How can a small protein cover a greasy patch while also satisfying the charged side chains and exposed backbone around it? That is the problem posed by this site on a clostridial PemK/MazF family toxin, from a type II toxin-antitoxin system. All structures and binding effects here are computed rather than measured, and may be mistaken.

Target sequence: SKKPPLQNQRFKWWEHVTTNKHRQVLHGQIWFCDLGYNIGTEKNKMRPVLVMSNNKINNSEKVVVVCITDAKGKVNARCLPIQDSWFLLYSDTEDEEKQVISGRTIPASMHTYEFLDKDSMIQCEEIRAVSKARLDANRGCIGTLTPEDFNLVKGKFKRAYNL

Starting minibinder, 90 residues: DEDEAYEQLRRQLLYVFLEFFFDEDNLPDNIDPEDMQEFLDLIEEIVDDRKENNNIGVDDELFEEFVDMLKELFPDNEEKIDEMAEKIRQ

A model of the two together, with the target as the first chain:
């Protein structure tokens, strides 16, 4: 059945539309995403993204995500992100070319993500609304952020508001 | 430059969206997923309209509708919504 509309005309009755809403995408999941034309000269490149939107939003066609990129070159000598809106994710990689700093020691308080092939950086200011169709269905969800890390990312997200 | 300004606006509007829709427990009982998707569509309309009108300024009817929709859903947050809207207008 249809719900009654809110007063604002944009909250009108919706006809049921079968779209990409059947694909399950959950809050805190990481997916590869086709971002289309990207920053700089990178085109048609699949990039990992973190799903920020809640699961009620995620029951429909679009989700809100933030971009994840290679962490190498994005930390200071103490292995801290050089921007306040960034959050470092450690991989368990032994390949020093994929480490944020070659030979780094992962602090005992930090989680290690086996699904990441390299140390990665969440860039909270790189927020996007994307259709689920842009998420790589063949790979599916590649992993989920721990609740502890996701709560810290929420704090970084607030600092991105005034970019 | 001009393209970065429109991307910053989009990001600000998406941040405001997530500020109110991040926690499922704080969602109004009468909203469904399609209503929340309308906010995402309106955000793109606001950005597209400003690109077409070359960032015309204070009489942005679509942006004010975005603000009105937030106030309808979150009437106890009117002061917070007004503060965020003023920052975006600047």
């Amino acid at each position: 059945s249809k719900k009654p509309p809110l007063q604002n005309q944009r909250f009108k009755w919706w006809e049921h539309v079968t779209t990409n809403k059947h694909r399950q995408v959950l809050h805190g999941q990481i997916w590869f995403c086709d971002l289309g034309y990207n920053i700089g000269t990178e085109k048609n490149k699949m990039r990992p993204v973190l799903v920020m939107s809640n699961n009620k939003i995620n029951n429909s066609e679009k989700v809100v995500v933030v971009c994840i990129t290679d962490a190498k070159g994005k930390v200071n000598a103490r292995c801290l992100p050089i921007q306040d809106s960034w959050f470092l994710l450690y991989s368990d990689t032994e390949d020093e070319e994929k480490q944020v700093i070659s030979g780094r020691t992962i602090p005992a308080s930090m989680h290690t993500y086996e699904f990441l092939d390299k140390d990665s950086m969440i860039q909270c200011e790189e927020i996007r609304a994307v259709s689920k169709a842009r998420l790589d269905a063949n790979r599916g969800c590649i992993g989920t952020l721990t609740p502890e890390d996701f709560n810290l990312v929420k704090g970084k997200f607030k600092r991105a508001y005034n970019l | 430059d001009e393209d970065e300004a429109y991307e910053q606006l989009r990001r600000q509007l998406l941040y405001v969206f997530l500020e109110f829709f991040f926690d499922e427990d704080n969602l109004p009982d009468n909203i469904d997923p399609e209503d929340m998707q309308e906010f995402l569509d309106l955000i793109e309309e606001i950005v597209d309209d400003r690109k077409e009108n070359n960032n015309i300024g204070v009489d942005d009817e679509l942006f004010e509708e975005f603000v009105d929709m937030l106030k309808e859903l979150f009437p106890d947050n009117e002061e917070k919504i007004d503060e965020m809207a003023e920052k975006i207008r600047q």

The binder initially meets the target through its first two helices and the loop between them. Each variant is made from the template, meaning the best design so far.

## Position 11

What does changing arginine 11 to glutamine do in the first helix? The predicted effect is neutral, and the template stays. Arginine forms a salt bridge with target Glu126 but lies near the like-charged Arg128. Glutamine gives up both and hydrogen bonds to the target's Glu125 backbone, so the changes may cancel.

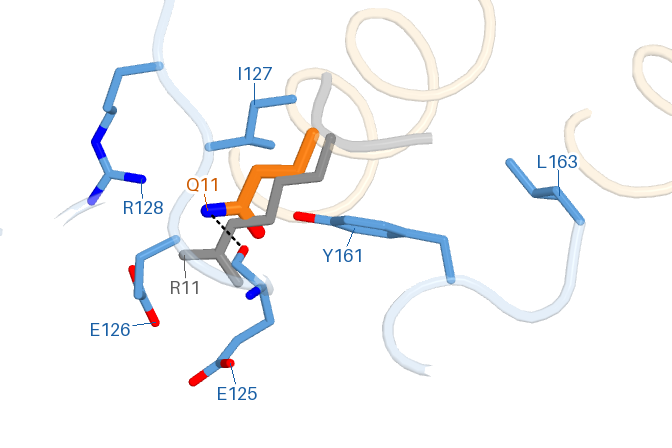
Arginine 11 to glutamine near target Glu125, Glu126 and Arg128, with the old side chain gray, the new one orange and target residues blue. These views use one predicted model apiece and draw its polar contacts as dashes; the discussion ignores those that don't recur across predictions.

## Positions 14 and 24

What about leucine 14 to phenylalanine with glutamate 24 to isoleucine? The pair gives a large predicted loss. The ring in the first helix reaches target Val64, but binder Phe17 and Leu18 lose that contact and the binder shifts. In the loop, isoleucine cannot keep glutamate's hydrogen bonds to the backbone of target Asn55 and Lys56. Either crowding or lost bonding could be responsible.

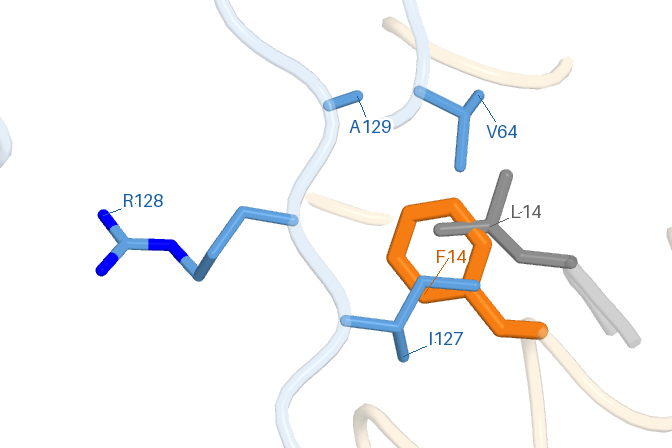
Leucine 14 to phenylalanine beside target Val64, Ile127, Arg128 and Ala129.

## Positions 41, 42 and 65

How do aspartate 41 to glutamate, leucine 42 to asparagine and glutamate 65 to tryptophan fare together? Their predicted effect is strongly negative, and the binder cannot be placed reliably. Only Asp41, in the second helix, had a steady target partner, forming a salt bridge with Lys62. Removing Leu42 might also disturb the binder's fold, but the causes cannot be separated.

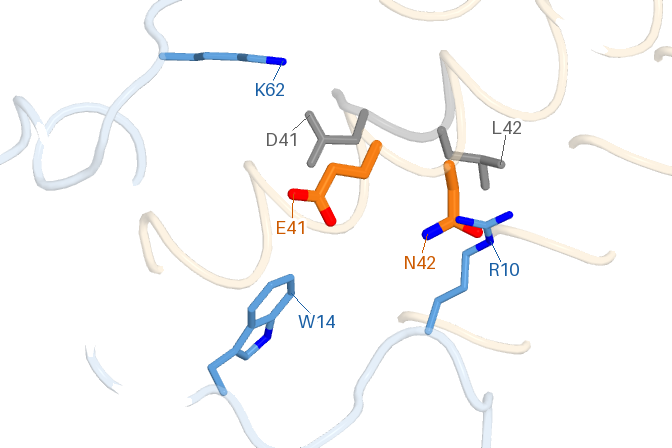
Aspartate 41 to glutamate and leucine 42 to asparagine, overlaid on the earlier pose near target Arg10, Trp14 and Lys62.

## Positions 27, 37 and 73

What follows from leucine 27 to lysine, glutamine 37 to leucine and leucine 73 to asparagine? The result is a predicted loss. In the second helix, Gln37 hydrogen bonds to the backbone of target Ile57 and Lys62, which a leucine side chain cannot do. Loop residue 27 also nearly lets go of target Lys56, and the binder moves. Position 73 has no steady target contact either way.

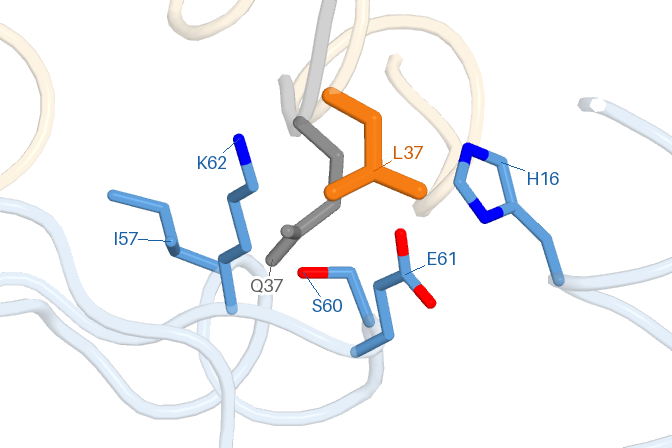
Glutamine 37 to leucine beside target Ile57, Ser60, Glu61 and Lys62.

## A charge at position 22

What happens on changing phenylalanine 22 to glutamate, late in the first helix? Predicted binding is about the same, so the replacement is not kept. Contact with target Met52 disappears, but a hydrogen bond to target His27 and a salt bridge with Lys154 appear to compensate.

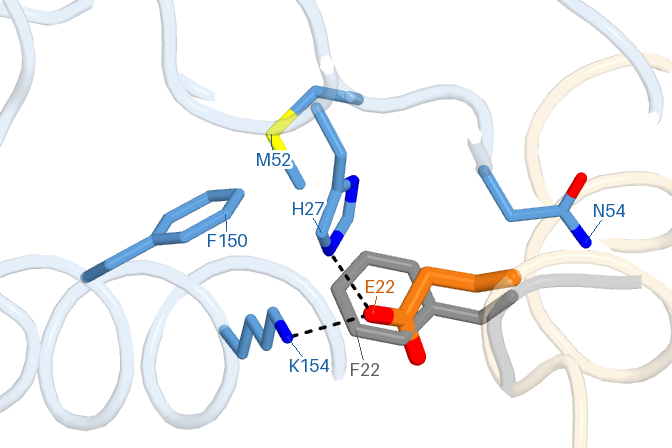
Phenylalanine 22 to glutamate among target His27, Met52 and Lys154.

## Positions 37 and 65

How does glutamine 37 to histidine fare with glutamate 65 to serine? The predicted effect is negative. Histidine keeps the hydrogen bond to the target's Ile57 backbone but loses the one to Lys62, and the binder shifts. Position 65, in the third helix, has no steady target contact here, so the missing bond is a plausible but unproven cause.

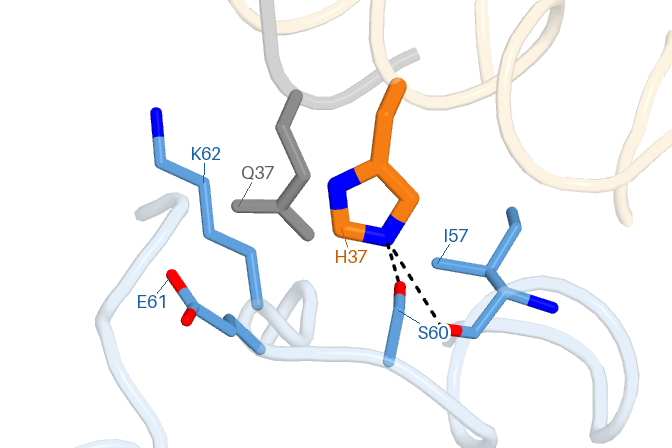
Glutamine 37 to histidine near target Ile57 and Lys62.

## A larger ring at position 22

And phenylalanine 22 to tryptophan? This brings a predicted gain and becomes the template. Tryptophan keeps target Met52 and Lys154 as neighbors and exchanges His27 for Phe157, while its backbone hydrogen bonds to target Asn54. The broader ring probably covers this largely nonpolar spot more fully.

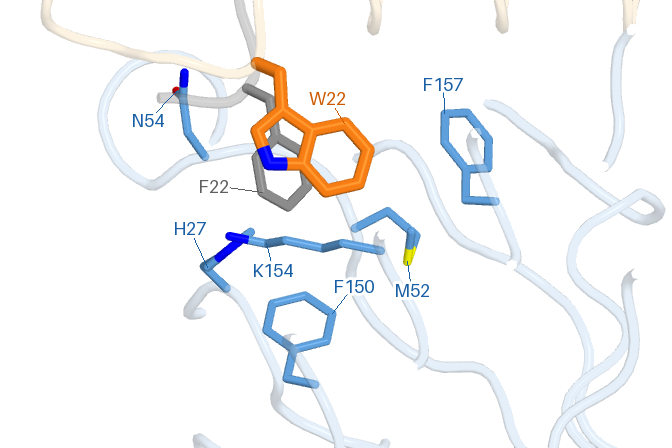
Phenylalanine 22 to tryptophan among target Met52, Asn54, Lys154 and Phe157.

## A charge at position 36

What does methionine 36 to glutamate do in the second helix? It produces a predicted loss. Methionine lies against target Lys56 and Ile57, whereas glutamate leaves Lys56 and hydrogen bonds to Asn54. That bond may not repay the cost of partly shielding a charge from water.

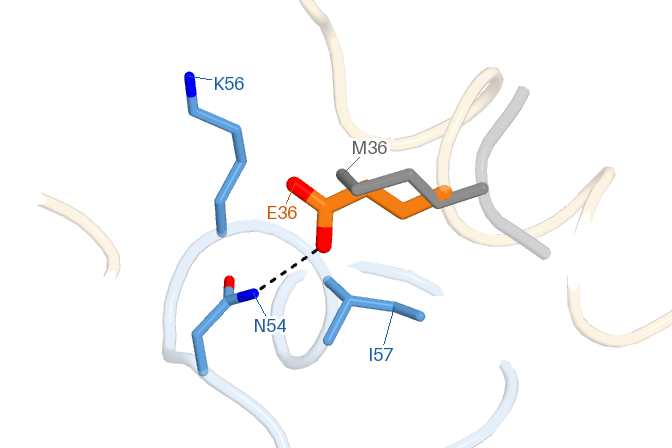
Methionine 36 to glutamate beside target Asn54, Lys56 and Ile57.

## Positions 11 and 15

What if arginine 11 to glutamine comes with tyrosine 15 to alanine? The predicted effect is positive, and both are carried forward. Gln11 hydrogen bonds to target Glu126 and Tyr161, while Ala15, a helical turn away, still touches target Phe157 and Tyr161. A smaller side chain may let the helix settle better. Glutamine alone was neutral on an earlier template, which suggests a role for alanine or for the combination.

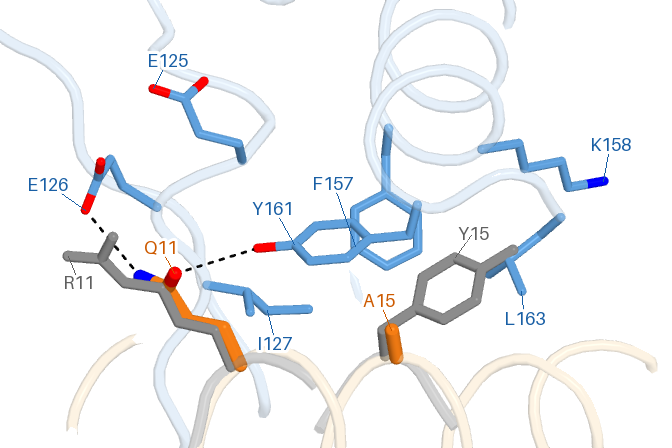
Arginine 11 to glutamine and tyrosine 15 to alanine near target Glu126, Phe157 and Tyr161.

## A ring at position 36

How does methionine 36 to phenylalanine compare? It comes out as a predicted loss. The ring still meets target Lys56 and Ile57, but the binder moves, separating its Pro33 from target Asn59 and its Trp22 from target Lys158. Flexible methionine may fit where a rigid ring is awkward.

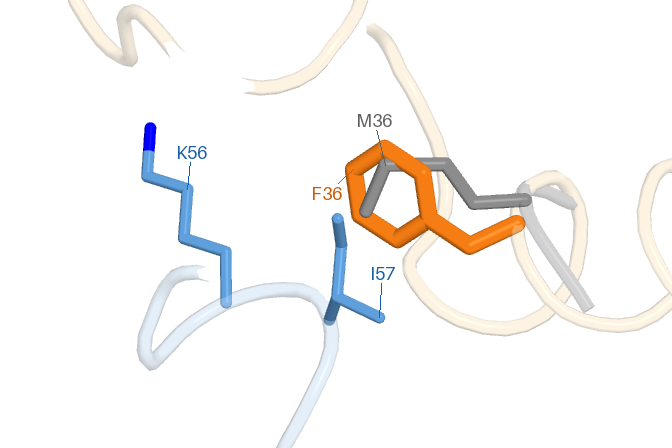
Methionine 36 to phenylalanine against target Lys56 and Ile57.

## Positions 11 and 39

What comes of glutamine 11 to tyrosine with phenylalanine 39 to aspartate? Together they have a negative predicted effect. Tyrosine hydrogen bonds to target Glu126 and Arg128, but the binder shifts, and second-helix positions 35 and 39 both lose target Phe11. Giving up that aromatic contact may outweigh anything tyrosine adds.

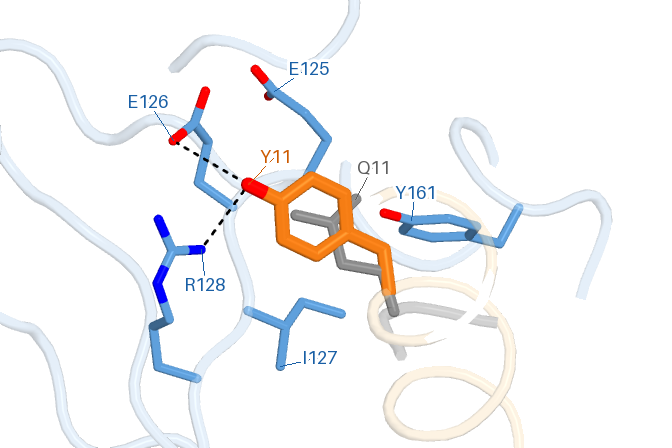
Glutamine 11 to tyrosine near target Glu126, Arg128 and Tyr161.

## Positions 12, 14 and 87

What about glutamine 12 to asparagine, leucine 14 to isoleucine and lysine 87 to arginine? The variant shows a predicted gain, and all three enter the template. Ile14 keeps target Ile127 and Arg128 but leaves Ala129. Asn12 only grazes target Tyr161, as glutamine did, and Arg87 in the fourth helix just reaches target Asn162. These contacts do not explain the gain.

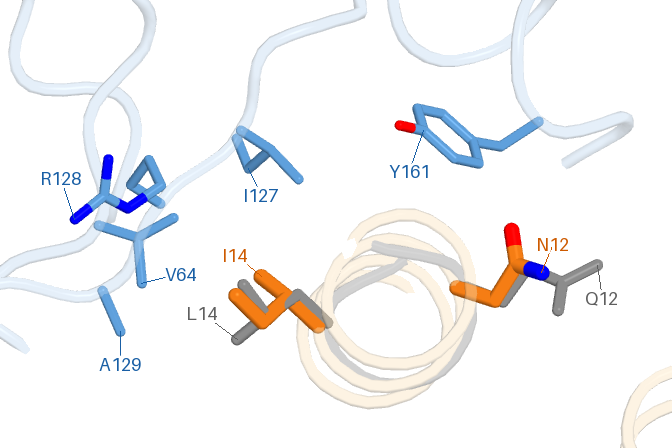
Leucine 14 to isoleucine and glutamine 12 to asparagine near target Ile127, Arg128 and Tyr161.

## Positions 36 and 37

What happens when methionine 36 to phenylalanine joins glutamine 37 to leucine? A large predicted loss follows. The ring trades target Lys56 for Val64, and leucine forfeits the hydrogen bonds to the target backbone. As the binder shifts, its Gln11 and Trp22 lose hydrogen bonds too, suggesting that the disturbance spreads to the first helix.

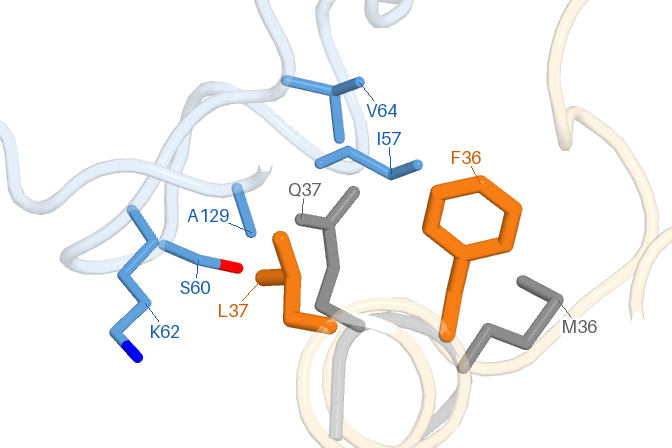
Methionine 36 to phenylalanine and glutamine 37 to leucine near target Ile57, Lys62 and Val64, with the old binder overlaid on the new pose.

## Position 25

What does aspartate 25 to glutamate do in the loop? Predicted binding is essentially unchanged, and the template stands. Neither side chain holds a steady target contact, and the charge is conserved. A new contact between binder Asn30 and target Leu6 brings no evident benefit.

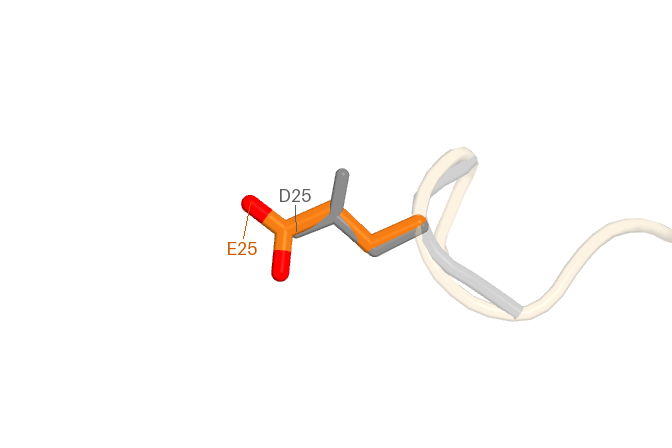
Aspartate 25 to glutamate, with no target residue close enough to draw.

## Position 33

How about proline 33 to alanine, early in the second helix? The predicted effect is neutral, so proline remains. Alanine keeps target Asn59 and adds Ser60, while binder Glu38 and Leu40 lose contact with target Arg10 and Lys62, respectively. These small changes may offset one another.

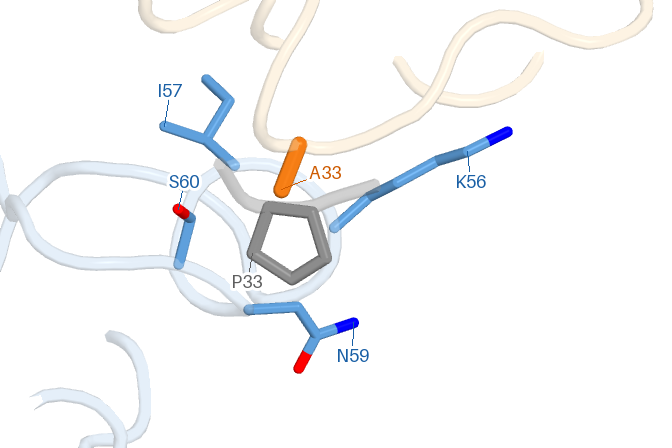
Proline 33 to alanine beside target Asn59 and Ser60.

## Positions 22, 28 and 65

What results from tryptophan 22 to tyrosine, proline 28 to glutamine and glutamate 65 to tyrosine? The predicted loss is large. Tyr22 lacks tryptophan's hydrogen bond to the target's Met52 backbone and its contacts with Asn54 and Lys158. In this template Glu65 forms a salt bridge with target Arg10, which also goes. Removing proline may loosen the loop as well, so no single replacement can be blamed.

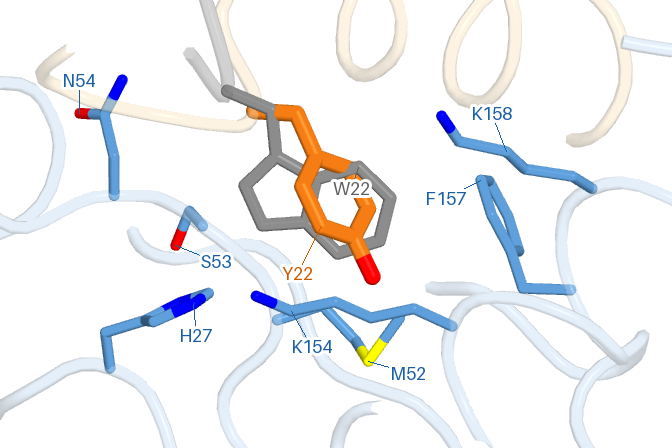
Tryptophan 22 to tyrosine among target Met52, Asn54, Phe157 and Lys158.

## Positions 11, 17 and 18

How do glutamine 11 to isoleucine, phenylalanine 17 to methionine and leucine 18 to lysine fare? The predicted effect is strongly negative, with no dependable placement of the binder. In the template's first helix, Leu18 rests against target Ile127 and Phe157, and Phe17 against target Ile57. Burying lysine there is probably costly, though losing the ring or Gln11's hydrogen bonds could contribute.

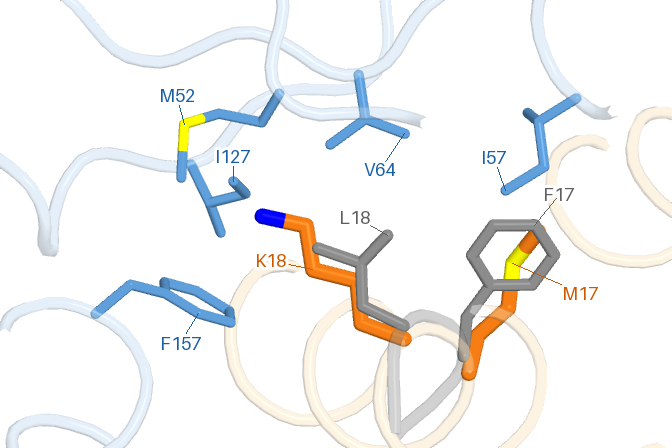
Leucine 18 to lysine and phenylalanine 17 to methionine, overlaid on the earlier pose near target Ile57, Ile127 and Phe157.

## The resulting design

The best design shows a large predicted gain over the start, with a confidently modelled interface. It carries arginine 11 to glutamine, glutamine 12 to asparagine, leucine 14 to isoleucine, tyrosine 15 to alanine, phenylalanine 22 to tryptophan and lysine 87 to arginine.

Final sequence: DEDEAYEQLRQNLIAVFLEFFWDEDNLPDNIDPEDMQEFLDLIEEIVDDRKENNNIGVDDELFEEFVDMLKELFPDNEEKIDEMAERIRQ

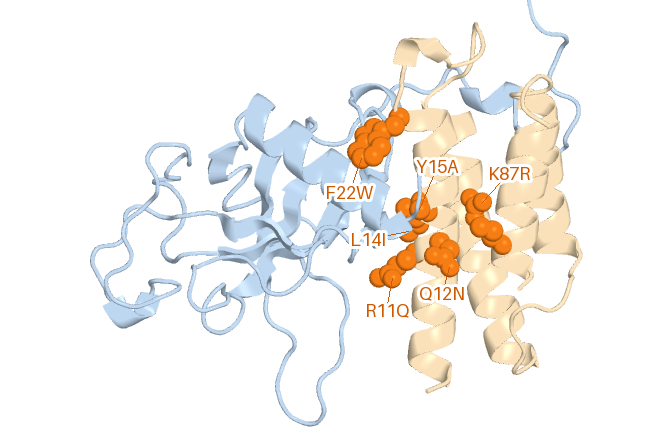
The final complex, with the target pale blue, the binder pale orange and side chains that differ from the start as orange spheres.

What does this target want from a binder? The predictions favor a nonpolar face on the first helix, with Ile14, Ala15, Phe17 and Leu18 covering target Ile57, Ile127, Phe157 and Tyr161. At one end, binder Gln11 supplies hydrogen bonds. At the other, tryptophan at 22 combines a broad ring with a bond to the target backbone, and it is the only replacement to give a predicted gain alone.

On the second helix, they favor flexible, nonpolar Met36 and a Gln37 able to bond to the backbone of target Ile57 and Lys62. The best design also keeps Phe39 against target Phe11, and acids at 41, 45 and 65 facing target Lys62 or Arg10.

They argue against glutamate or phenylalanine at binder position 36. Less certainly, because these replacements came in groups, they disfavor a ring at 14, a charge at 18 or 39, and the loss of side-chain hydrogen bonds at 24 or 37.